# Replacements in an antibody against SRP19

A single histidine stands among the hydrophobic and acidic residues of this site on the signal recognition particle 19 kDa protein from Ignisphaera. The binder is an antibody Fv, numbered sequentially along each chain. All structures and all gains, losses and ties in binding are computed, not measured.

Target sequence: MDAIMDVKILWMHYFDCSLPRRLGRKLPKHLCIERPKPDEILDACKEIGISCEYLENKKYPRIWYKLSGMILAHTAERKYQLLKKIAVIMLKRRRSKTST

Starting heavy and light chains: VH: QVQLVESGPALVKPTQTLTLTCSFSGFSLTNSGKQLSWIRQPPGKALEWLALILAYGETYYSSSLKTRLTISKDTSKSQVVLTMTNMDPVDTATYYCARSAFSIAHQAYYIDLWGRGTLVTVSS VL: QPVLTQPPSASGTPGQRVTISCSGSSSNSGYRALSWYQQVPGTAPKLLIYGNSSRPSGVPDRFSGSKSATSASLAISGLQSEDEADYYCAAYLATRTPRNVFGGGTKLTVL

The predicted pose of the binder on its target:
Amino acid sequence: MDAIMDVKILWMHYFDCSLPRRLGRKLPKHLCIERPKPDEILDACKEIGISCEYLENKKYPRIWYKLSGMILAHTAERKYQLLKKIAVIMLKRRRSKTST
Amino acid sequence: QVQLVESGPALVKPTQTLTLTCSFSGFSLTNSGKQLSWIRQPPGKALEWLALILAYGETYYSSSLKTRLTISKDTSKSQVVLTMTNMDPVDTATYYCARSAFSIAHQAYYIDLWGRGTLVTVSS
Amino acid sequence: QPVLTQPPSASGTPGQRVTISCSGSSSNSGYRALSWYQQVPGTAPKLLIYGNSSRPSGVPDRFSGSKSATSASLAISGLQSEDEADYYCAAYLATRTPRNVFGGGTKLTVL
């Protein structure tokens, strides 16, 4: 078996509603998350059944003055599809927390 | 400062269970992107990877040995433990604890720190 | 299972350049990044090269690594007697079951 799969790098700002796409957001406004937190992404990884790790304080190339966290995801899944799955779970969980 | 120290050396009899402890210091597993592995080397032979553990407790094993291996961590003691059941003389080797780091540029892990190693002898 | 193949031995005289190859079971194009380790007899391995060609701090620039689609190489220029050691290539496989793979090692003799 010779399957070699990349570790997918998911930057925290990919999910962040507070950023325009030109500053790194990858998800459309209806799927983005306001001020996403690392444990929300890690919990989503657990629900999907993939291994994820968080590394804090890494420099994102296009935003040289800003540090961002990154998620290392061990999966064969295409990056954008993974981002959408994680975002859907995060949004669902946030709605559950704020419904009263 | 930053170091890994394996327990031992050990002398075990065939069929017994080996338990090795790696004590680590000078770094944290959480939020660091570090992994810990166990790797062995029979005398005069090549390195053989055995197991790894991720920061959040997920474990992975060599496919040929996975029924005999358990890796776990005790974060309160800064330790990672390997257990290997049903030891046989062919398991005589130096056992290494090793730390892997992640390269963002290459999207890959590599071992950046090795313990000194500990000799495990399995004799009848 | 994935295999990394190295020649069992290599040799050179002081001052010469020596290369050690590393190839995968089907092709090295499946391995994103290789690392190289030096093991002096009686000691633990130490990192020489990661990411195919990157040197960590403290490794002399006479050690270099490269990778093509079909093979990877460690090159040692200006060979010195203390370079006599075993050399291992390795890869990390980021599959659903992450793991490390080591080559069989190359014993380098300095003549």

Each mutant is built from and compared with the reference, the best design so far.

## Light S26K and G30W

Q: Light Ser26 has no steady contact, and light Gly30 grazes target Ile4. What do larger side chains do?

A: Predicted binding is about the same. Neither engages the target, and the pose shifts, costing the heavy chain its hydrogen bonds to target Ser51.

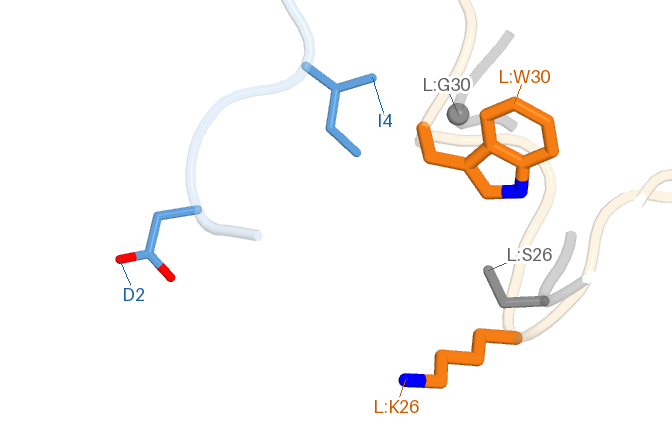
Light G30W and S26K with target Asp2 and Ile4, showing old side chains gray, new ones orange and target residues blue. These views use one predicted model apiece and draw its polar contacts as dashes; the text counts only contacts that most of the models share.

## Heavy L54N and E58N

Q: Heavy Leu54 packs against target Glu53, while heavy Glu58 hydrogen-bonds to target Ser51. What if both become asparagine?

A: Affinity is expected to change little. Asn54 still meets Glu53, but Asn58 only brushes target Ser51 and Cys52. New light-chain contacts with target Asp2 and Met5 may compensate.

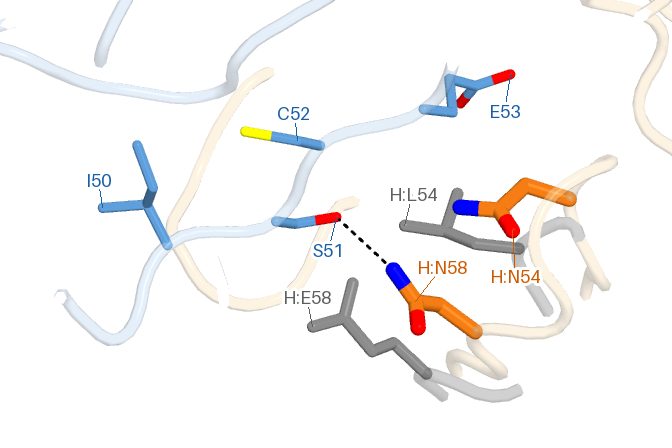
Heavy E58N and L54N with target Ser51, Cys52 and Glu53.

## Light Y31L

Q: Light Tyr31 rests on target Ile4. How does leucine compare?

A: The mutant is predicted to bind about as well. Leu31 loses the contact, which apparently contributes little.

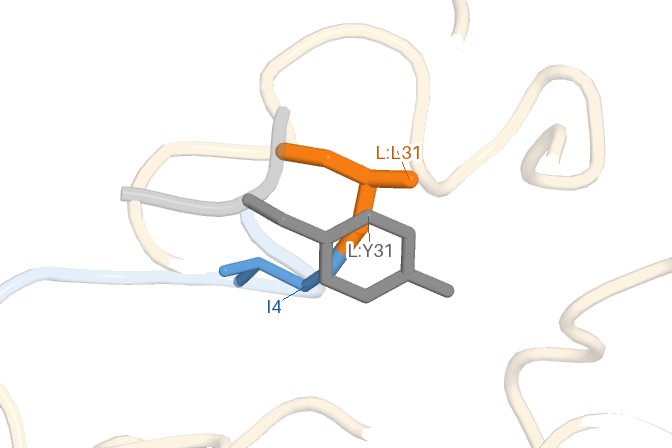
Light Y31L with target Ile4.

## Heavy E58N

Q: What if heavy Glu58, the partner of target Ser51, is replaced alone?

A: Predicted binding is stronger, and this becomes the reference. Asn58 hardly touches Ser51, but heavy Gln107 and light Ala94 gain hydrogen bonds to the backbone of target Val7 and Met5, respectively. Shedding negative charge near an acidic surface may help. The earlier tie suggests that L54N cancels the benefit.

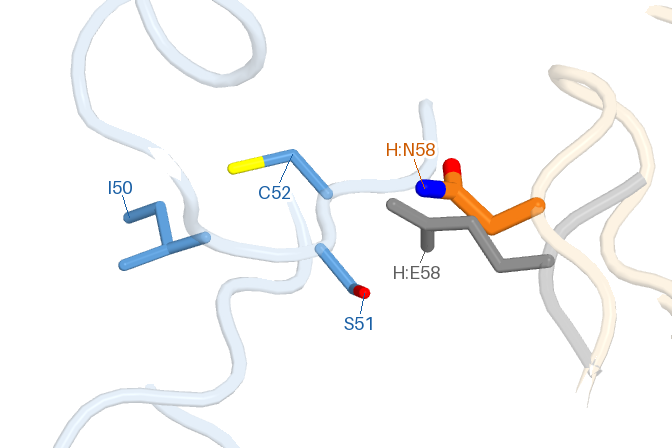
Heavy E58N with target Ile50, Ser51 and Cys52.

## Light N28D

Q: Light Asn28 has no steady target contact. Does a negative charge matter here?

A: Predicted binding holds level. Asp28 also stays clear of the target, and the loss of light-chain packing on target Ile4 and Asp6 seems tolerable.

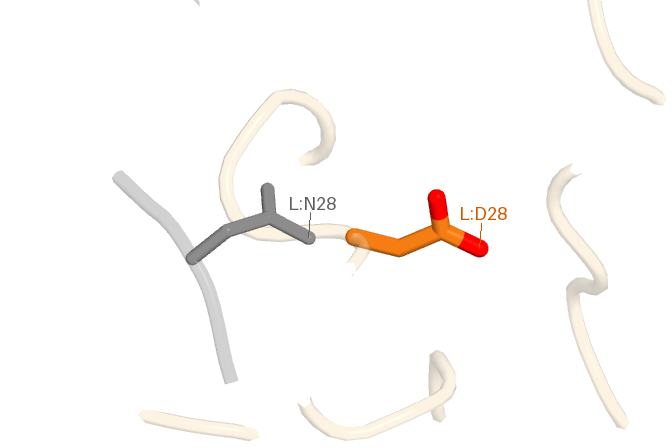
Light N28D, with the old binder laid onto the new pose and no target residue close enough to draw.

## Heavy Q107K

Q: Heavy Gln107 hydrogen-bonds to the backbone of target Val7. What does lysine do?

A: This mutant is predicted to bind more tightly and becomes the reference, keeping E58N. Lys107 pairs backbone to backbone with Val7 and packs against target Asp6. Its positive charge probably suits this acidic stretch.

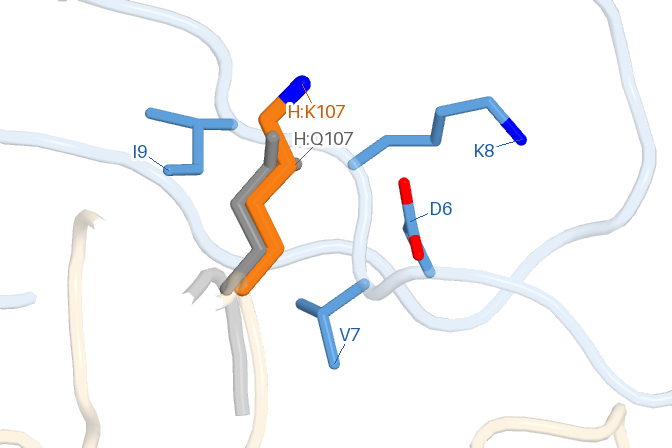
Heavy Q107K with target Asp6, Val7, Lys8 and Ile9.

## Heavy Y56F

Q: Heavy Tyr56 packs on target Leu42 and hydrogen-bonds to target Asp43 and, through its backbone, Glu53. What follows from removing its hydroxyl?

A: The replacement is expected to reduce affinity. Phe56 lies against target Leu42 and Lys46, but both hydrogen bonds vanish, as does that from heavy Ala55 to Glu53. A polar group here may help anchor the loop.

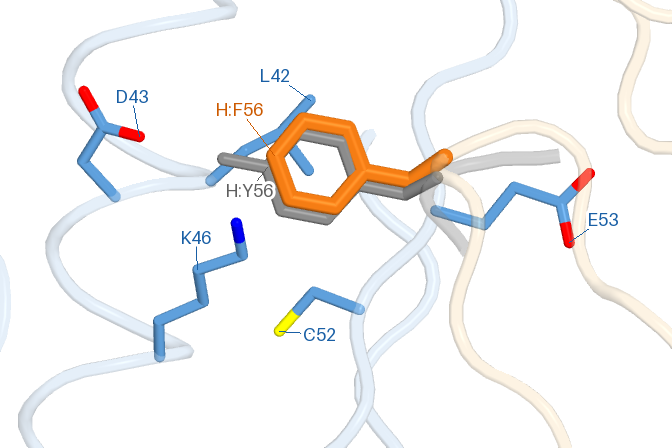
Heavy Y56F with target Leu42, Asp43, Lys46 and Glu53.

## Light Y31R

Q: Light Tyr31 has no steady contact in this reference. What does arginine change?

A: Predicted binding barely moves, probably because Arg31 finds no partner either.

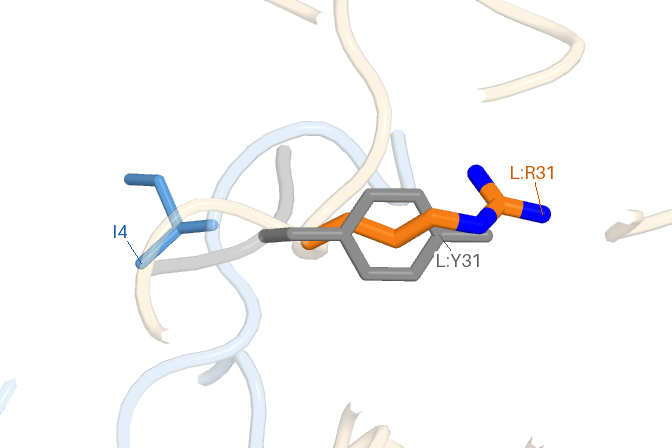
Light Y31R with target Ile4.

## Heavy L36I and K107E

Q: Heavy Leu36 makes no steady contact, while heavy Lys107 engages target Asp6 and Val7. How do isoleucine and glutamate fare?

A: The mutant is predicted to bind far worse. Ile36 stays off the target, and Glu107 only skims target Val7 and Ile9. Repulsion from Asp6 is plausible, although L36I could also contribute.

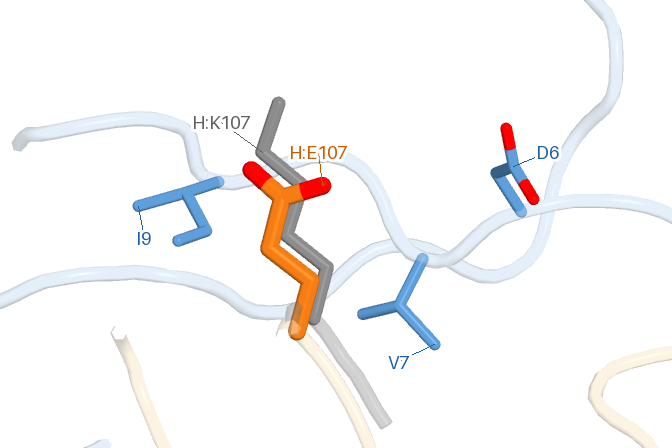
Heavy K107E with target Asp6, Val7 and Ile9.

## Heavy Y56N and Y60F

Q: Heavy Tyr56 contacts target Leu42, Asp43 and Glu53, and heavy Tyr60 packs on and hydrogen-bonds to target Ser51. What happens when both change?

A: The pair is expected to enhance affinity and joins the reference. Asn56 hydrogen-bonds to the backbone of target Cys52 and keeps its backbone bond to Glu53, while Phe60 still covers Ser51. The pose shifts: heavy Leu54 reaches target His74 and heavy Phe102 reaches target Met70, as heavy Asn31 leaves target Tyr54 and Glu56. A short amide may fit the strand more closely, but neither replacement can be credited alone.

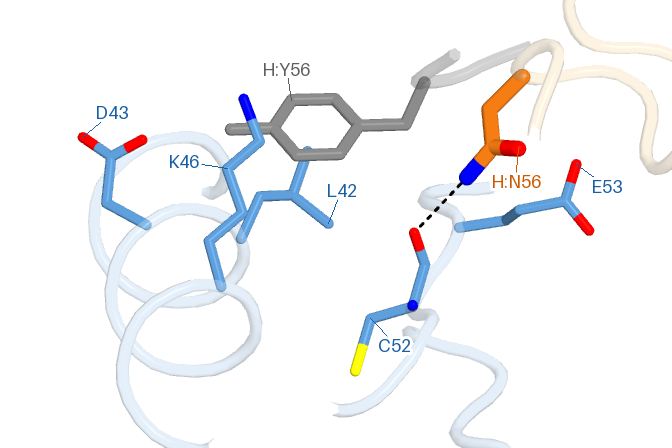
Heavy Y56N with target Leu42, Asp43, Cys52 and Glu53.

## Light A94V

Q: Light Ala94 packs on target Val7 and forms backbone hydrogen bonds with target Met5 and Thr75. How does valine compare?

A: Predicted binding is weaker. Val94 adds packing on target Met5, Asp6 and His74, but loses the Thr75 bond as the pose shifts. The branched side chain probably crowds a close backbone approach.

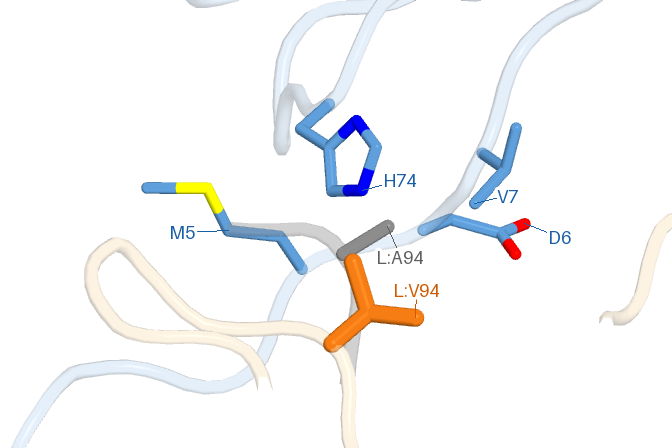
Light A94V with target Met5, Asp6, Val7 and His74.

## Heavy L54M and light A94V

Q: Heavy Leu54 touches target Glu53 and His74, and light Ala94 bridges target Met5 and Thr75. What do methionine and valine do together?

A: This mutant is predicted to bind more weakly. Met54 keeps leucine's contacts, but the pose shifts and Val94 again lacks the Thr75 bond. Valine alone could account for the decline.

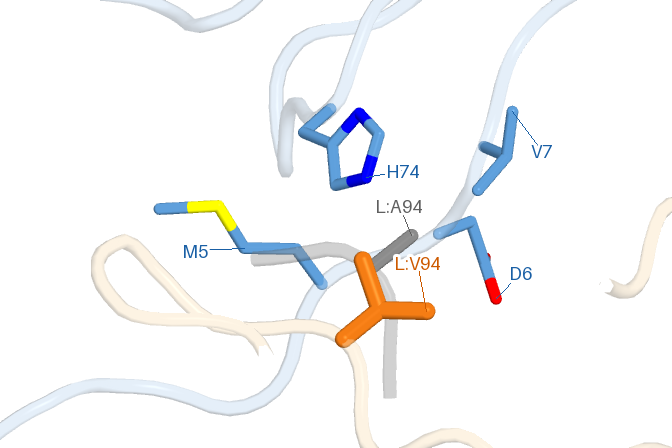
Light A94V with target Met5, Asp6, Val7 and His74.

## Light Y31R and A94V

Q: Light Tyr31 has no steady partner, while light Ala94 bonds to target Met5 and Thr75. How does this combination fare?

A: It is expected to reduce affinity. Arg31 forms a salt bridge with target Asp6, which apparently cannot offset the shifted pose and missing Thr75 bond that accompany valine.

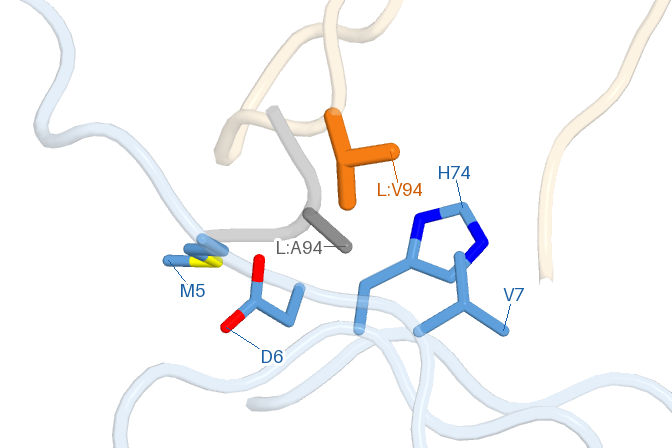
Light A94V with target Met5, Asp6, Val7 and His74.

## Heavy F60L and I104M

Q: Heavy Phe60 covers target Ser51, and heavy Ile104 packs on target Met70. What do other hydrophobic side chains do?

A: Predicted binding is much weaker. Met104 keeps Met70 and adds target Trp11, but Leu60 loses Ser51. The pose shifts, and heavy Ala55 and Asn56 lose contacts with target Glu53. Losing the ring may matter, though the replacements are not separated.

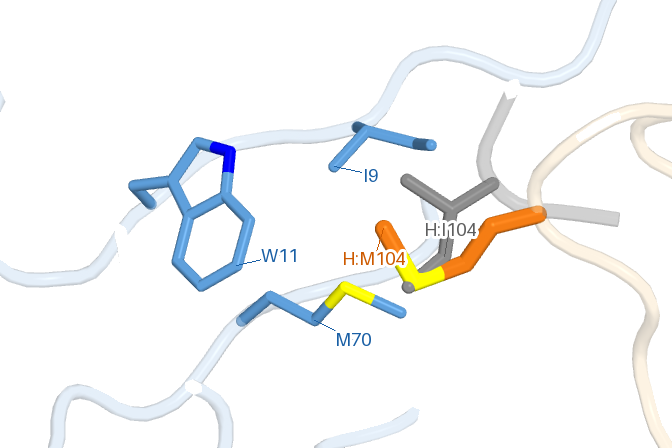
Heavy I104M with target Ile9, Trp11 and Met70.

## Light Y31R, with heavy Asn56 and Phe60

Q: Light Tyr31 still makes no steady contact. What does arginine alone do in this reference?

A: It is predicted to bind far worse, unlike the earlier tie. Arg31 has no partner, yet heavy Phe102, heavy Lys107 and light Ala94 lose contacts with target Met70, Asp6 and Met5, respectively. Local contacts do not explain these losses.

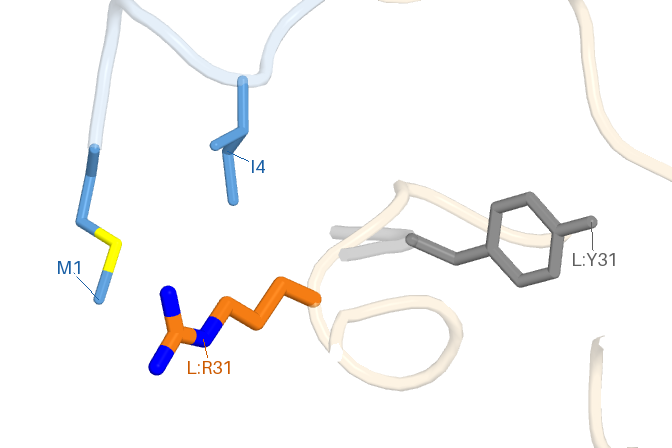
Light Y31R with target Met1 and Ile4.

## Heavy F60N and light R96Y

Q: Heavy Phe60 covers target Ser51. Light Arg96 hydrogen-bonds to the backbone of target Ile48 and Gly49 and packs on Ile50. What do asparagine and tyrosine bring?

A: A large drop in affinity is expected. Asn60 loses contact, Tyr96 lies against target Met5 instead, and heavy Lys107 releases target Asp6 and Val7 as the pose shifts. Both replacements remove contacts along one stretch of the target, so either could be responsible.

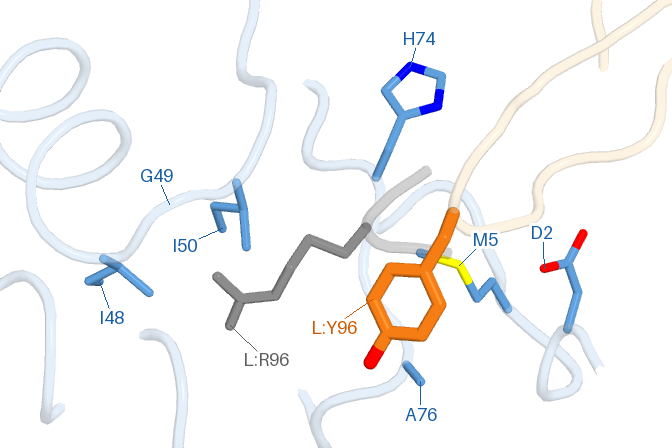
Light R96Y with target Met5, Ile48, Gly49 and Ile50.

## The resulting design

The best design carries heavy Y56N, E58N, Y60F and Q107K, with the light chain unchanged. It is predicted to bind far better than the start, with a confidently modelled interface.

Final heavy and light chains: VH: QVQLVESGPALVKPTQTLTLTCSFSGFSLTNSGKQLSWIRQPPGKALEWLALILANGNTFYSSSLKTRLTISKDTSKSQVVLTMTNMDPVDTATYYCARSAFSIAHKAYYIDLWGRGTLVTVSS VL: QPVLTQPPSASGTPGQRVTISCSGSSSNSGYRALSWYQQVPGTAPKLLIYGNSSRPSGVPDRFSGSKSATSASLAISGLQSEDEADYYCAAYLATRTPRNVFGGGTKLTVL

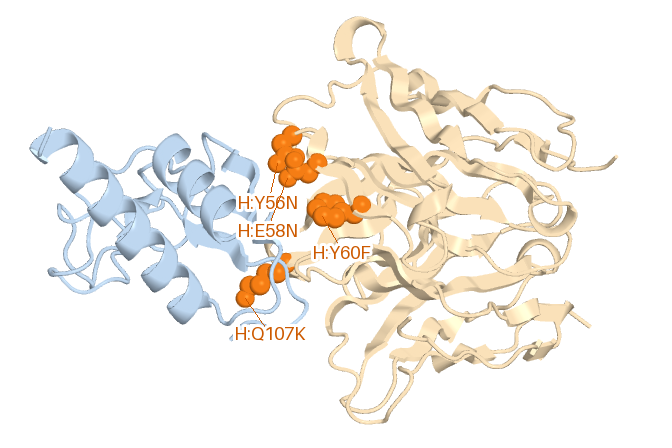
The whole final complex, with the target pale blue, the binder pale orange and side chains differing from the start as orange spheres.

## What this target wants

The predictions favor positive charge at heavy 107, where lysine in the final model forms a salt bridge with target Asp2 and packs against Asp6. Along target Ser51 to Glu53, they favor neutral amides at heavy 56 and 58, leucine at heavy 54 and an aromatic ring at heavy 60.

Hydrophobic heavy Phe102 and Ile104 cover the patch of target Val7, Ile9, Met70 and Leu72, while light Tyr92 and Pro98 meet target His74. Light 94 is best kept small, and light Arg96 supplies hydrogen bonds to the backbone of target Ile48 and Gly49.

The predictions argue against acids at heavy 58 and probably 107, phenylalanine at heavy 56, valine at light 94 and, in the final design, arginine at light 31. Extra packing appears to be a poor trade for a lost backbone hydrogen bond.